Side-chain swaps in a nanobody against a high-potential iron-sulfur protein

The target was the high-potential iron-sulfur protein from Betaproteobacteria.

Target sequence: MQTSRRQFMIVAASLASSAALLSKESQAAEMLSESDPTAQTLGYKENATKVDKAKFPKYQAGEACDNCSLYQGKAGAANGPCPIYAGKLVAAKGWCNAYVKKA

Starting nanobody, numbered sequentially along the chain: QVQLQESGGGLVQPGGSLRLSCTASESISSLRVIGWYRQISGKERELVARIIIIVDLEDYSDSVKGRFTITRDNTKNTVYLQMNSLKRGDTAVYYCNAVGVRNGRAQSIWGQGTQVTVSS

Co-folded model of the target and the binder:
Amino acid sequence: MQTSRRQFMIVAASLASSAALLSKESQAAEMLSESDPTAQTLGYKENATKVDKAKFPKYQAGEACDNCSLYQGKAGAANGPCPIYAGKLVAAKGWCNAYVKKA
Amino acid sequence: QVQLQESGGGLVQPGGSLRLSCTASESISSLRVIGWYRQISGKERELVARIIIIVDLEDYSDSVKGRFTITRDNTKNTVYLQMNSLKRGDTAVYYCNAVGVRNGRAQSIWGQGTQVTVSS
């Protein structure tokens, strides 16, 4: 049972070289693409007026990320994080089938 | 608020398997997202796998696709992560995460984490 510190330090040293490369800019500040498979499944559009209403009949005019309870962008910003997409940025005027009206 | 309790971490050999469990204090069906992140030592937390509840869609990181499977049991308010073909690079603290909406606001809740160590 003498593996924790030595094994960990050896692994950490090896991974530290790779981790320095991997740890940079791995954050979820990336803009969500409409071509993303999850975005396609949820019918995400950067412009809510382009939503395919035949596929997503839940959509109602006026709904957008900036009035969605899941949206984490600041008021007035053009985009912001959404937890549906693991913190990727969604367009404030976009929409997807996970939309929940703000109370 | 929602509480998450993880279990199933431990020490496993390369190529081995492990199953993590995360039990929620509320119904999983009322959540928006539930799943797993991990933190490899010296790195930020990264997505592993999650379920987008509304559409019952599983979302996996590329590094685990084909090896890990997320499932849920609504009657037990539990989500599972089956981890197969484990590699040394899968060594991390694994955290359960849930996102729900309360009073019109998104809330993100984290478990305390469970250690997974892949080592001979």

All structures and binding outcomes here were predicted from modeled complexes, not measured.

The first step made four swaps in the binder: p.Val33Trp, p.Ile54Val, p.Val55Leu and p.Asn103Leu. Val33, Ile54 and Val55 had rested on target Ile84, Ala98 and Leu42, respectively, while Asn103 grazed Ala103. The complex was predicted to be far looser than with the starting design. No reliable pose emerged. Tryptophan may have been too bulky beside target Ile84, though it was not tested alone.

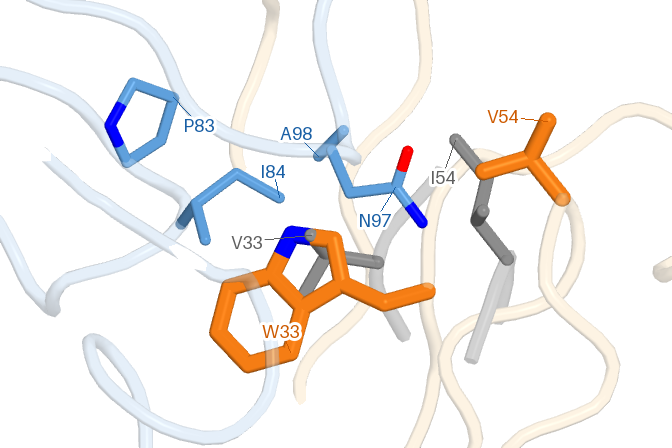
The binder's p.Val33Trp and p.Ile54Val are shown, old side chains gray and new orange, with target Pro83, Ile84, Asn97 and Ala98 in blue. Dashes in these pictures mark polar contacts in a single prediction; the discussion ignores those that don't recur across predictions.

Next came p.Arg50Glu, p.Val55Asn, p.Leu57Ser and p.Asn103Ile. In CDR2, Arg50 had hydrogen-bonded to the backbone of target Pro83 and Ile84, while Val55 and Leu57 covered the target's helical Thr38, Thr41 and Leu42. Modeling suggested that the binder lost much of its affinity. It could not be placed with confidence. Glutamate cannot donate arginine's hydrogen bonds, one plausible cause among several.

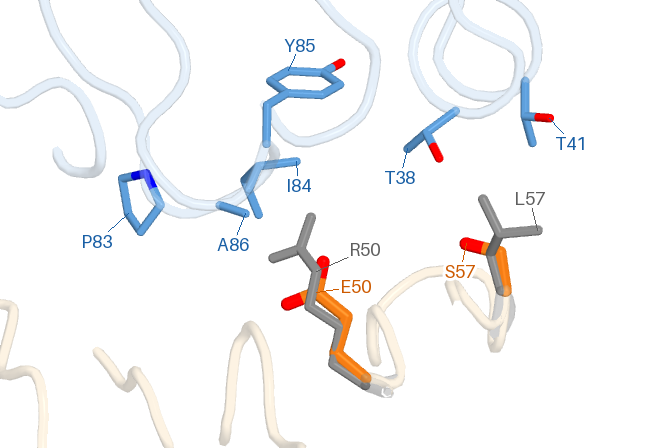
Swaps p.Arg50Glu and p.Leu57Ser appear with target Thr38, Thr41, Pro83 and Ile84.

The third step paired p.Ile52Arg with p.Ile54Leu in CDR2, where the isoleucines had lain against target Ile84 and Ala98. This binder was expected to underperform the starting design by a wide margin. Its placement was uncertain, perhaps because a long, charged side chain suited that nonpolar patch poorly.

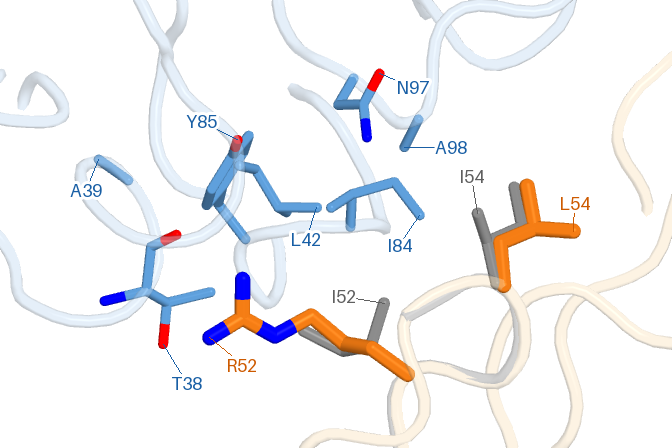
Swaps p.Ile52Arg and p.Ile54Leu appear with target Leu42, Ile84 and Ala98.

The fourth step tried p.Arg32Glu alone, in CDR1, where arginine had leaned on target Leu70 and Val100. Predicted binding improved, and the variant became the incumbent, the design on which further swaps were made. Glu32 kept the Leu70 contact but left Val100, and the pose shifted. The shorter side chain may have let the binder settle differently, though the contacts alone did not explain the gain.

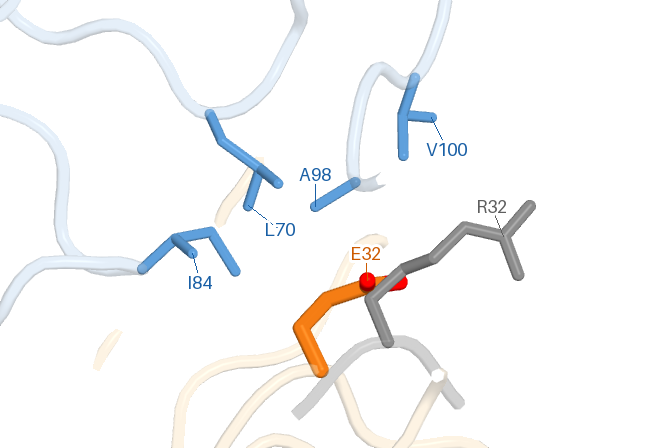
Swap p.Arg32Glu appears with target Leu70, Ile84, Ala98 and Val100.

Then came p.Ile52Phe and p.Asp59Ala in CDR2. Ile52 now only brushed target Thr38 and Ile84, and Asp59 had no stable partner. The result was a large predicted loss of affinity. No convincing complex formed, so I could only suspect that position 52 had little room for a ring.

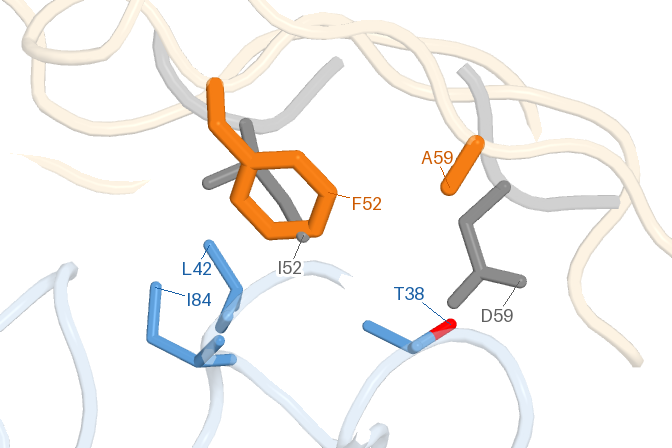
Swaps p.Ile52Phe and p.Asp59Ala appear with target Thr38, Leu42 and Ile84.

The sixth step combined p.Leu57Glu and p.Asp59Ile. Binder Leu57 had sat on target Thr38, with Asp59 unengaged. The modeled complex was likely looser than the incumbent's. The pose shifted, with Glu57 meeting target Thr41 and Ile59 taking over Thr38. A carboxylate may have been a poor substitute for leucine against the threonine methyl groups, but either swap could have been responsible.

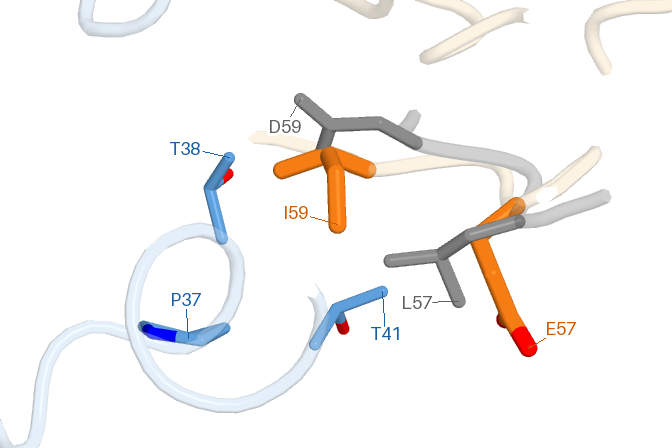
Swaps p.Leu57Glu and p.Asp59Ile appear with target Pro37, Thr38 and Thr41.

The seventh step introduced p.Arg50Phe and p.Gly104Ser. Arg50 had held the target backbone at Pro83 and Ile84, and the backbone of Gly104, in CDR3, had hydrogen-bonded to target Ser69. Modeling indicated that the binder lost affinity. It adopted a different pose, with Phe50 on target Leu42 and Ala98 and Ser104 making no lasting contact. Losing the hydrogen bonds at both positions probably removed what had oriented it.

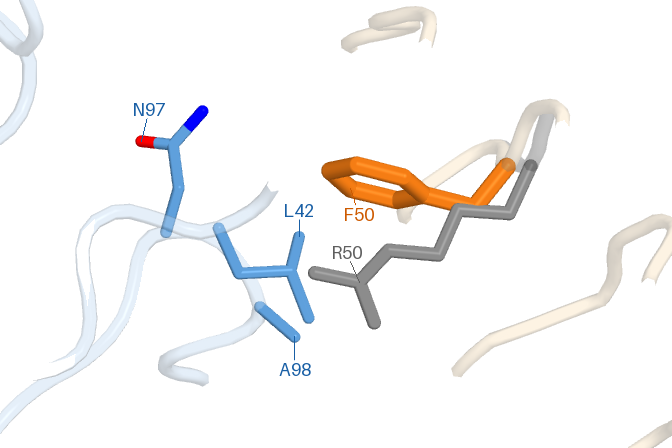
Swap p.Arg50Phe appears with target Leu42, Asn97 and Ala98.

The eighth step brought p.Leu57Thr and p.Val101Glu. Leu57 had touched target Thr38, while Val101, in CDR3, nestled among target Ser69, Leu70 and Val100. This binder was predicted to fall far short of the incumbent. It had no dependable pose. Burying a charge against leucine and valine would be costly, although the shorter side chain at 57 may also have mattered.

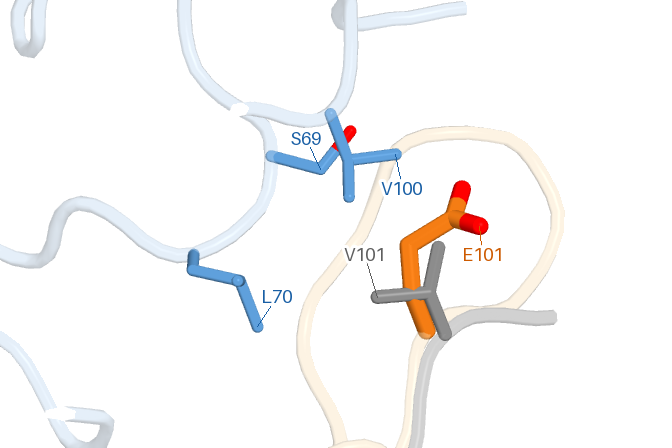
Swap p.Val101Glu appears with target Ser69, Leu70 and Val100.

The ninth step joined p.Glu58Pro in CDR2 to p.Ala106Met in CDR3. Glu58 had made no consistent contact, and Ala106 had touched target Leu70. With these swaps, computed binding improved, and both passed into the new incumbent. Met106 reached beyond Leu70 to target Gln72 and Pro83, while Pro58 remained unengaged. The long, flexible methionine plausibly added useful packing, but proline could also have helped by stiffening its loop.

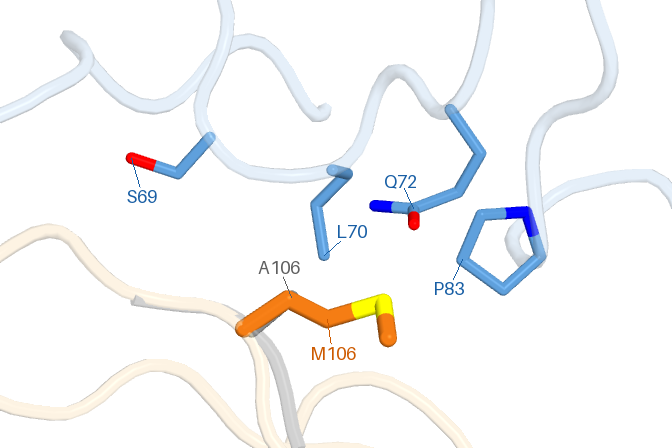
Swap p.Ala106Met appears with target Ser69, Leu70, Gln72 and Pro83.

The tenth step made p.Val33Ile, p.Val55Ala, p.Val99Ile and p.Ser108Asp. Binder Val33 had contacted target Ile84, Val55 had covered Thr41 and Leu42, and Val99 had met Pro83, while Ser108 had no regular partner. The outcome was a predicted gain in affinity, and all four were carried forward. Ile33 spanned target Pro83 and Ile84, whereas Ala55 only skimmed its former partners, Ile99 merely grazed target Leu70, and Asp108 stayed free. Binder Met106 also let go of Pro83. The extra methyl group at 33 may have outweighed those losses, but no variant isolated it.

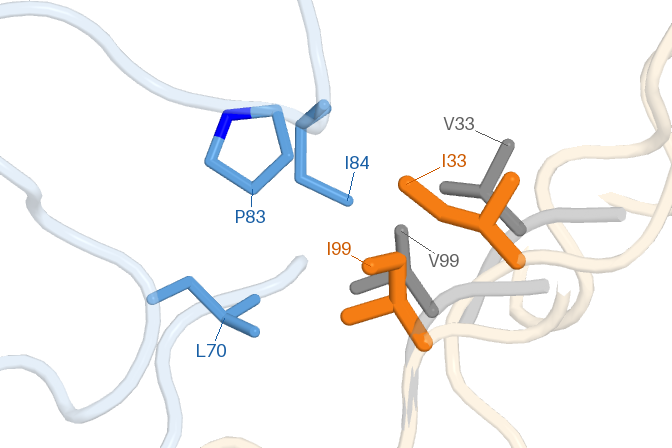
Swaps p.Val33Ile and p.Val99Ile appear with target Leu70, Pro83 and Ile84.

Next were p.Leu57Tyr and p.Val101Ile. Leu57 had lain across target Thr38 and Thr41, and Val101 against target Ser69, Leu70 and Val100. The complex was predicted to be looser than the incumbent's. Both new side chains kept the same partners, so the contacts offered no explanation. One or both sites may simply have been full already.

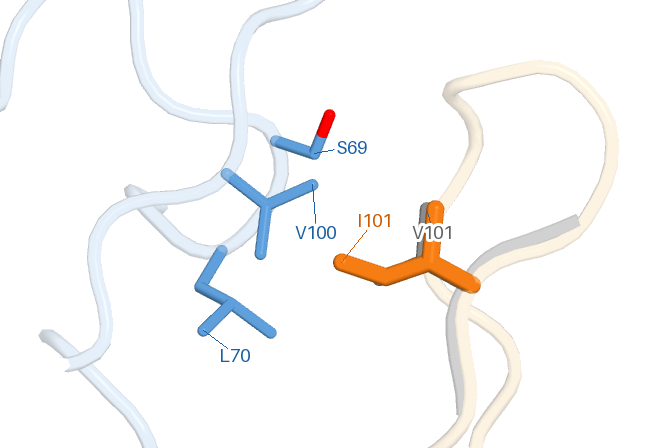
Swap p.Val101Ile appears with target Ser69, Leu70 and Val100.

The twelfth step tested p.Arg50Leu by itself. The arginine had still been bonded to the backbone of target Pro83 and Ile84, and had rested on Ala86. In the modeling, the binder lost a great deal of affinity. It moved to another pose, where Leu50 scarcely reached target Leu42. This single swap showed that the predictions depended on Arg50, most likely because its guanidinium group donated hydrogen bonds to backbone carbonyls, which a hydrocarbon side chain cannot do.

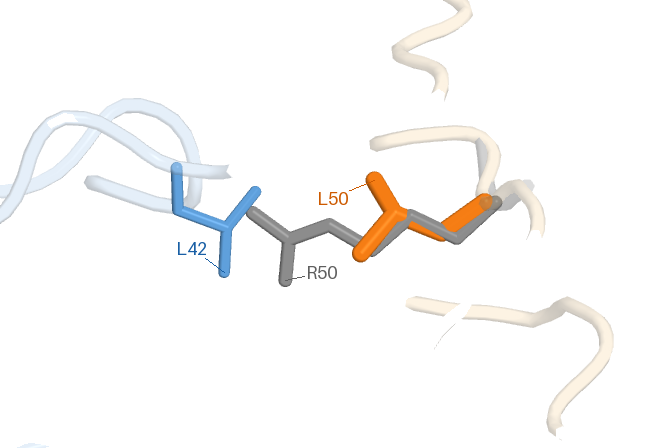
Swap p.Arg50Leu appears with target Leu42.

The thirteenth step combined p.Ile52Trp, p.Ile54Thr, p.Gly104Ser and p.Met106Tyr. The isoleucines had touched target Ile84 and Ala98, Gly104 had made backbone hydrogen bonds to target Ser69 and Ala103, and Met106 had covered target Leu70 and Gln72. This binder was expected to trail the incumbent badly. No trustworthy pose was found. The rings may have crowded the interface, or serine may have disturbed a loop shape that glycine allowed.

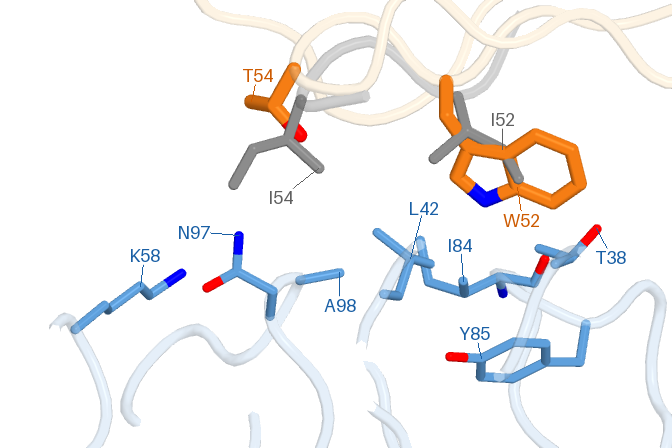
Swaps p.Ile52Trp and p.Ile54Thr appear with target Thr38, Leu42, Ile84 and Ala98.

The fourteenth step introduced p.Arg50Tyr, p.Ile52Asn, p.Leu57Tyr and p.Met106Phe. Arg50 and Ile52 had engaged the target loop around Ile84, Leu57 the target's Thr38 and Thr41, and Met106 its Leu70 and Gln72. Predicted binding declined sharply. The binder sat differently, with Tyr50 on target Thr41 and Phe56, Asn52 and Tyr57 at target Lys55, and Phe106 on target Ile84 and Ala98. Removing Arg50 might have been enough to cause this, given the effect of replacing it alone.

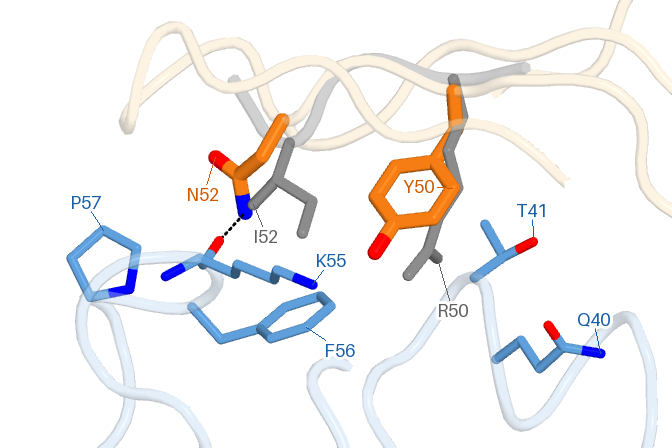
Swaps p.Arg50Tyr and p.Ile52Asn appear with target Thr41, Lys55 and Phe56.

Then came p.Ile33Phe, p.Ile54Gly, p.Asn103Thr and p.Arg105Lys. Ile33 had covered target Pro83 and Ile84, and Ile54 target Ala98. Binder Asn103 and Arg105 had lightly touched target Ala103, the arginine also brushing Ser69. The prediction was a large loss of affinity. Without a credible pose the cause stayed open, but phenylalanine may have overfilled its site while glycine removed packing and loosened CDR2.

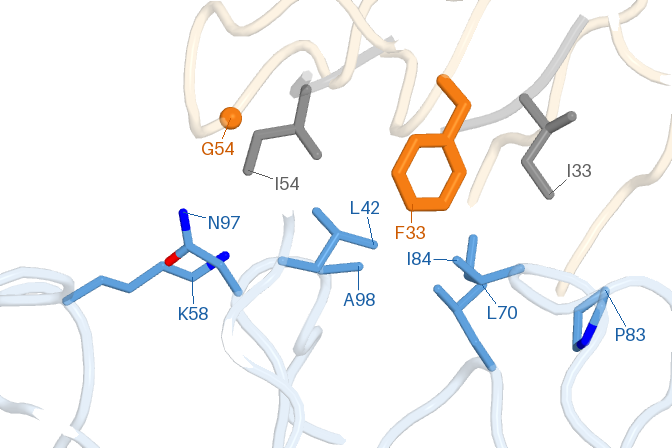
Swaps p.Ile33Phe and p.Ile54Gly appear with target Pro83, Ile84 and Ala98.

The sixteenth step made p.Glu32Lys, p.Ile54Val, p.Asn103Arg and p.Asp108Asn. Binder Glu32 and Ile54 had contacted target Leu70 and Ala98, Asn103 had grazed target Ala103, and Asp108 had been free. The modeled complex was likely about as tight as the incumbent's, and the incumbent stayed. Lys32 touched target Leu70 and Val100, and contacts at the other three positions were unchanged. Unless opposing effects canceled, valine sufficed at 54, and the earlier gain at 32 was not simply a matter of negative charge.

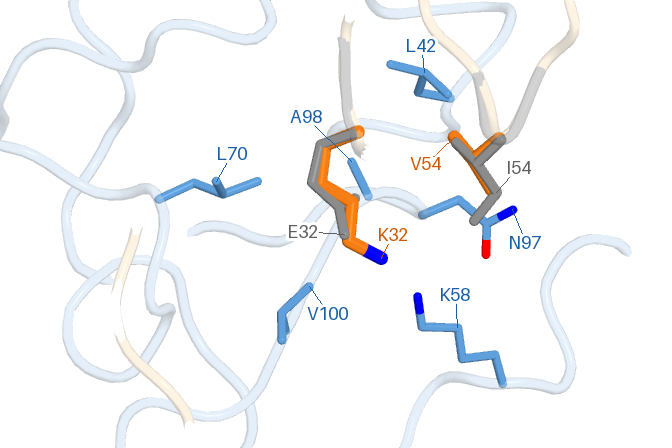
Swaps p.Ile54Val and p.Glu32Lys appear with target Leu70, Ala98 and Val100.

The best design was therefore the one from the tenth step, carrying p.Arg32Glu, p.Val33Ile, p.Val55Ala, p.Glu58Pro, p.Val99Ile, p.Ala106Met and p.Ser108Asp. It was predicted to bind far better than the starting nanobody, through a confidently modeled interface.

Final sequence: QVQLQESGGGLVQPGGSLRLSCTASESISSLEIIGWYRQISGKERELVARIIIIADLPDYSDSVKGRFTITRDNTKNTVYLQMNSLKRGDTAVYYCNAIGVRNGRMQDIWGQGTQVTVSS

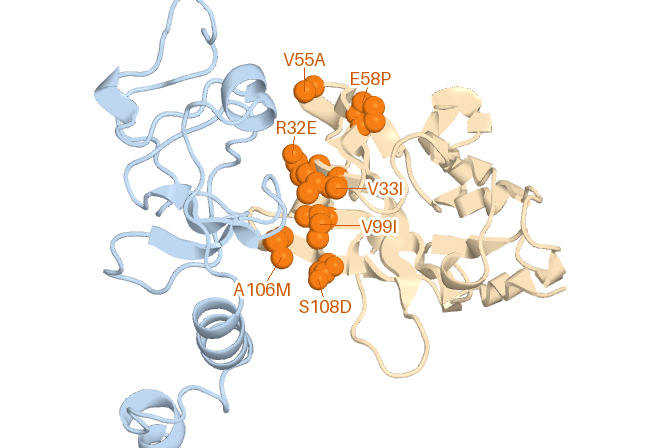
The whole final complex is shown with the target pale blue, the binder pale orange, and side chains that differ from the start as orange spheres.

Overall, the predictions favored moderately sized nonpolar side chains around well-placed hydrogen bonds. Binder Arg50 anchored the target backbone at Pro83 and Ile84, and every variant lacking it fared worse, while Gly104 bonded to target Ser69 and Ala103. The preferred packing came from isoleucines at binder positions 33 and 52 around target Ile84, isoleucine or valine at 54 on Ala98, leucine at 57 on the helical threonines, and valine at 101 and methionine at 106 around Leu70. At binder position 32, glutamate was favored over arginine, though lysine appeared tolerable. Mostly on the evidence of combined swaps, the predictions argued against aromatic rings at 33, 52, 57 and 106, charges at 52, 57 and 101, and replacing Gly104. The clearest thing to avoid was giving up Arg50.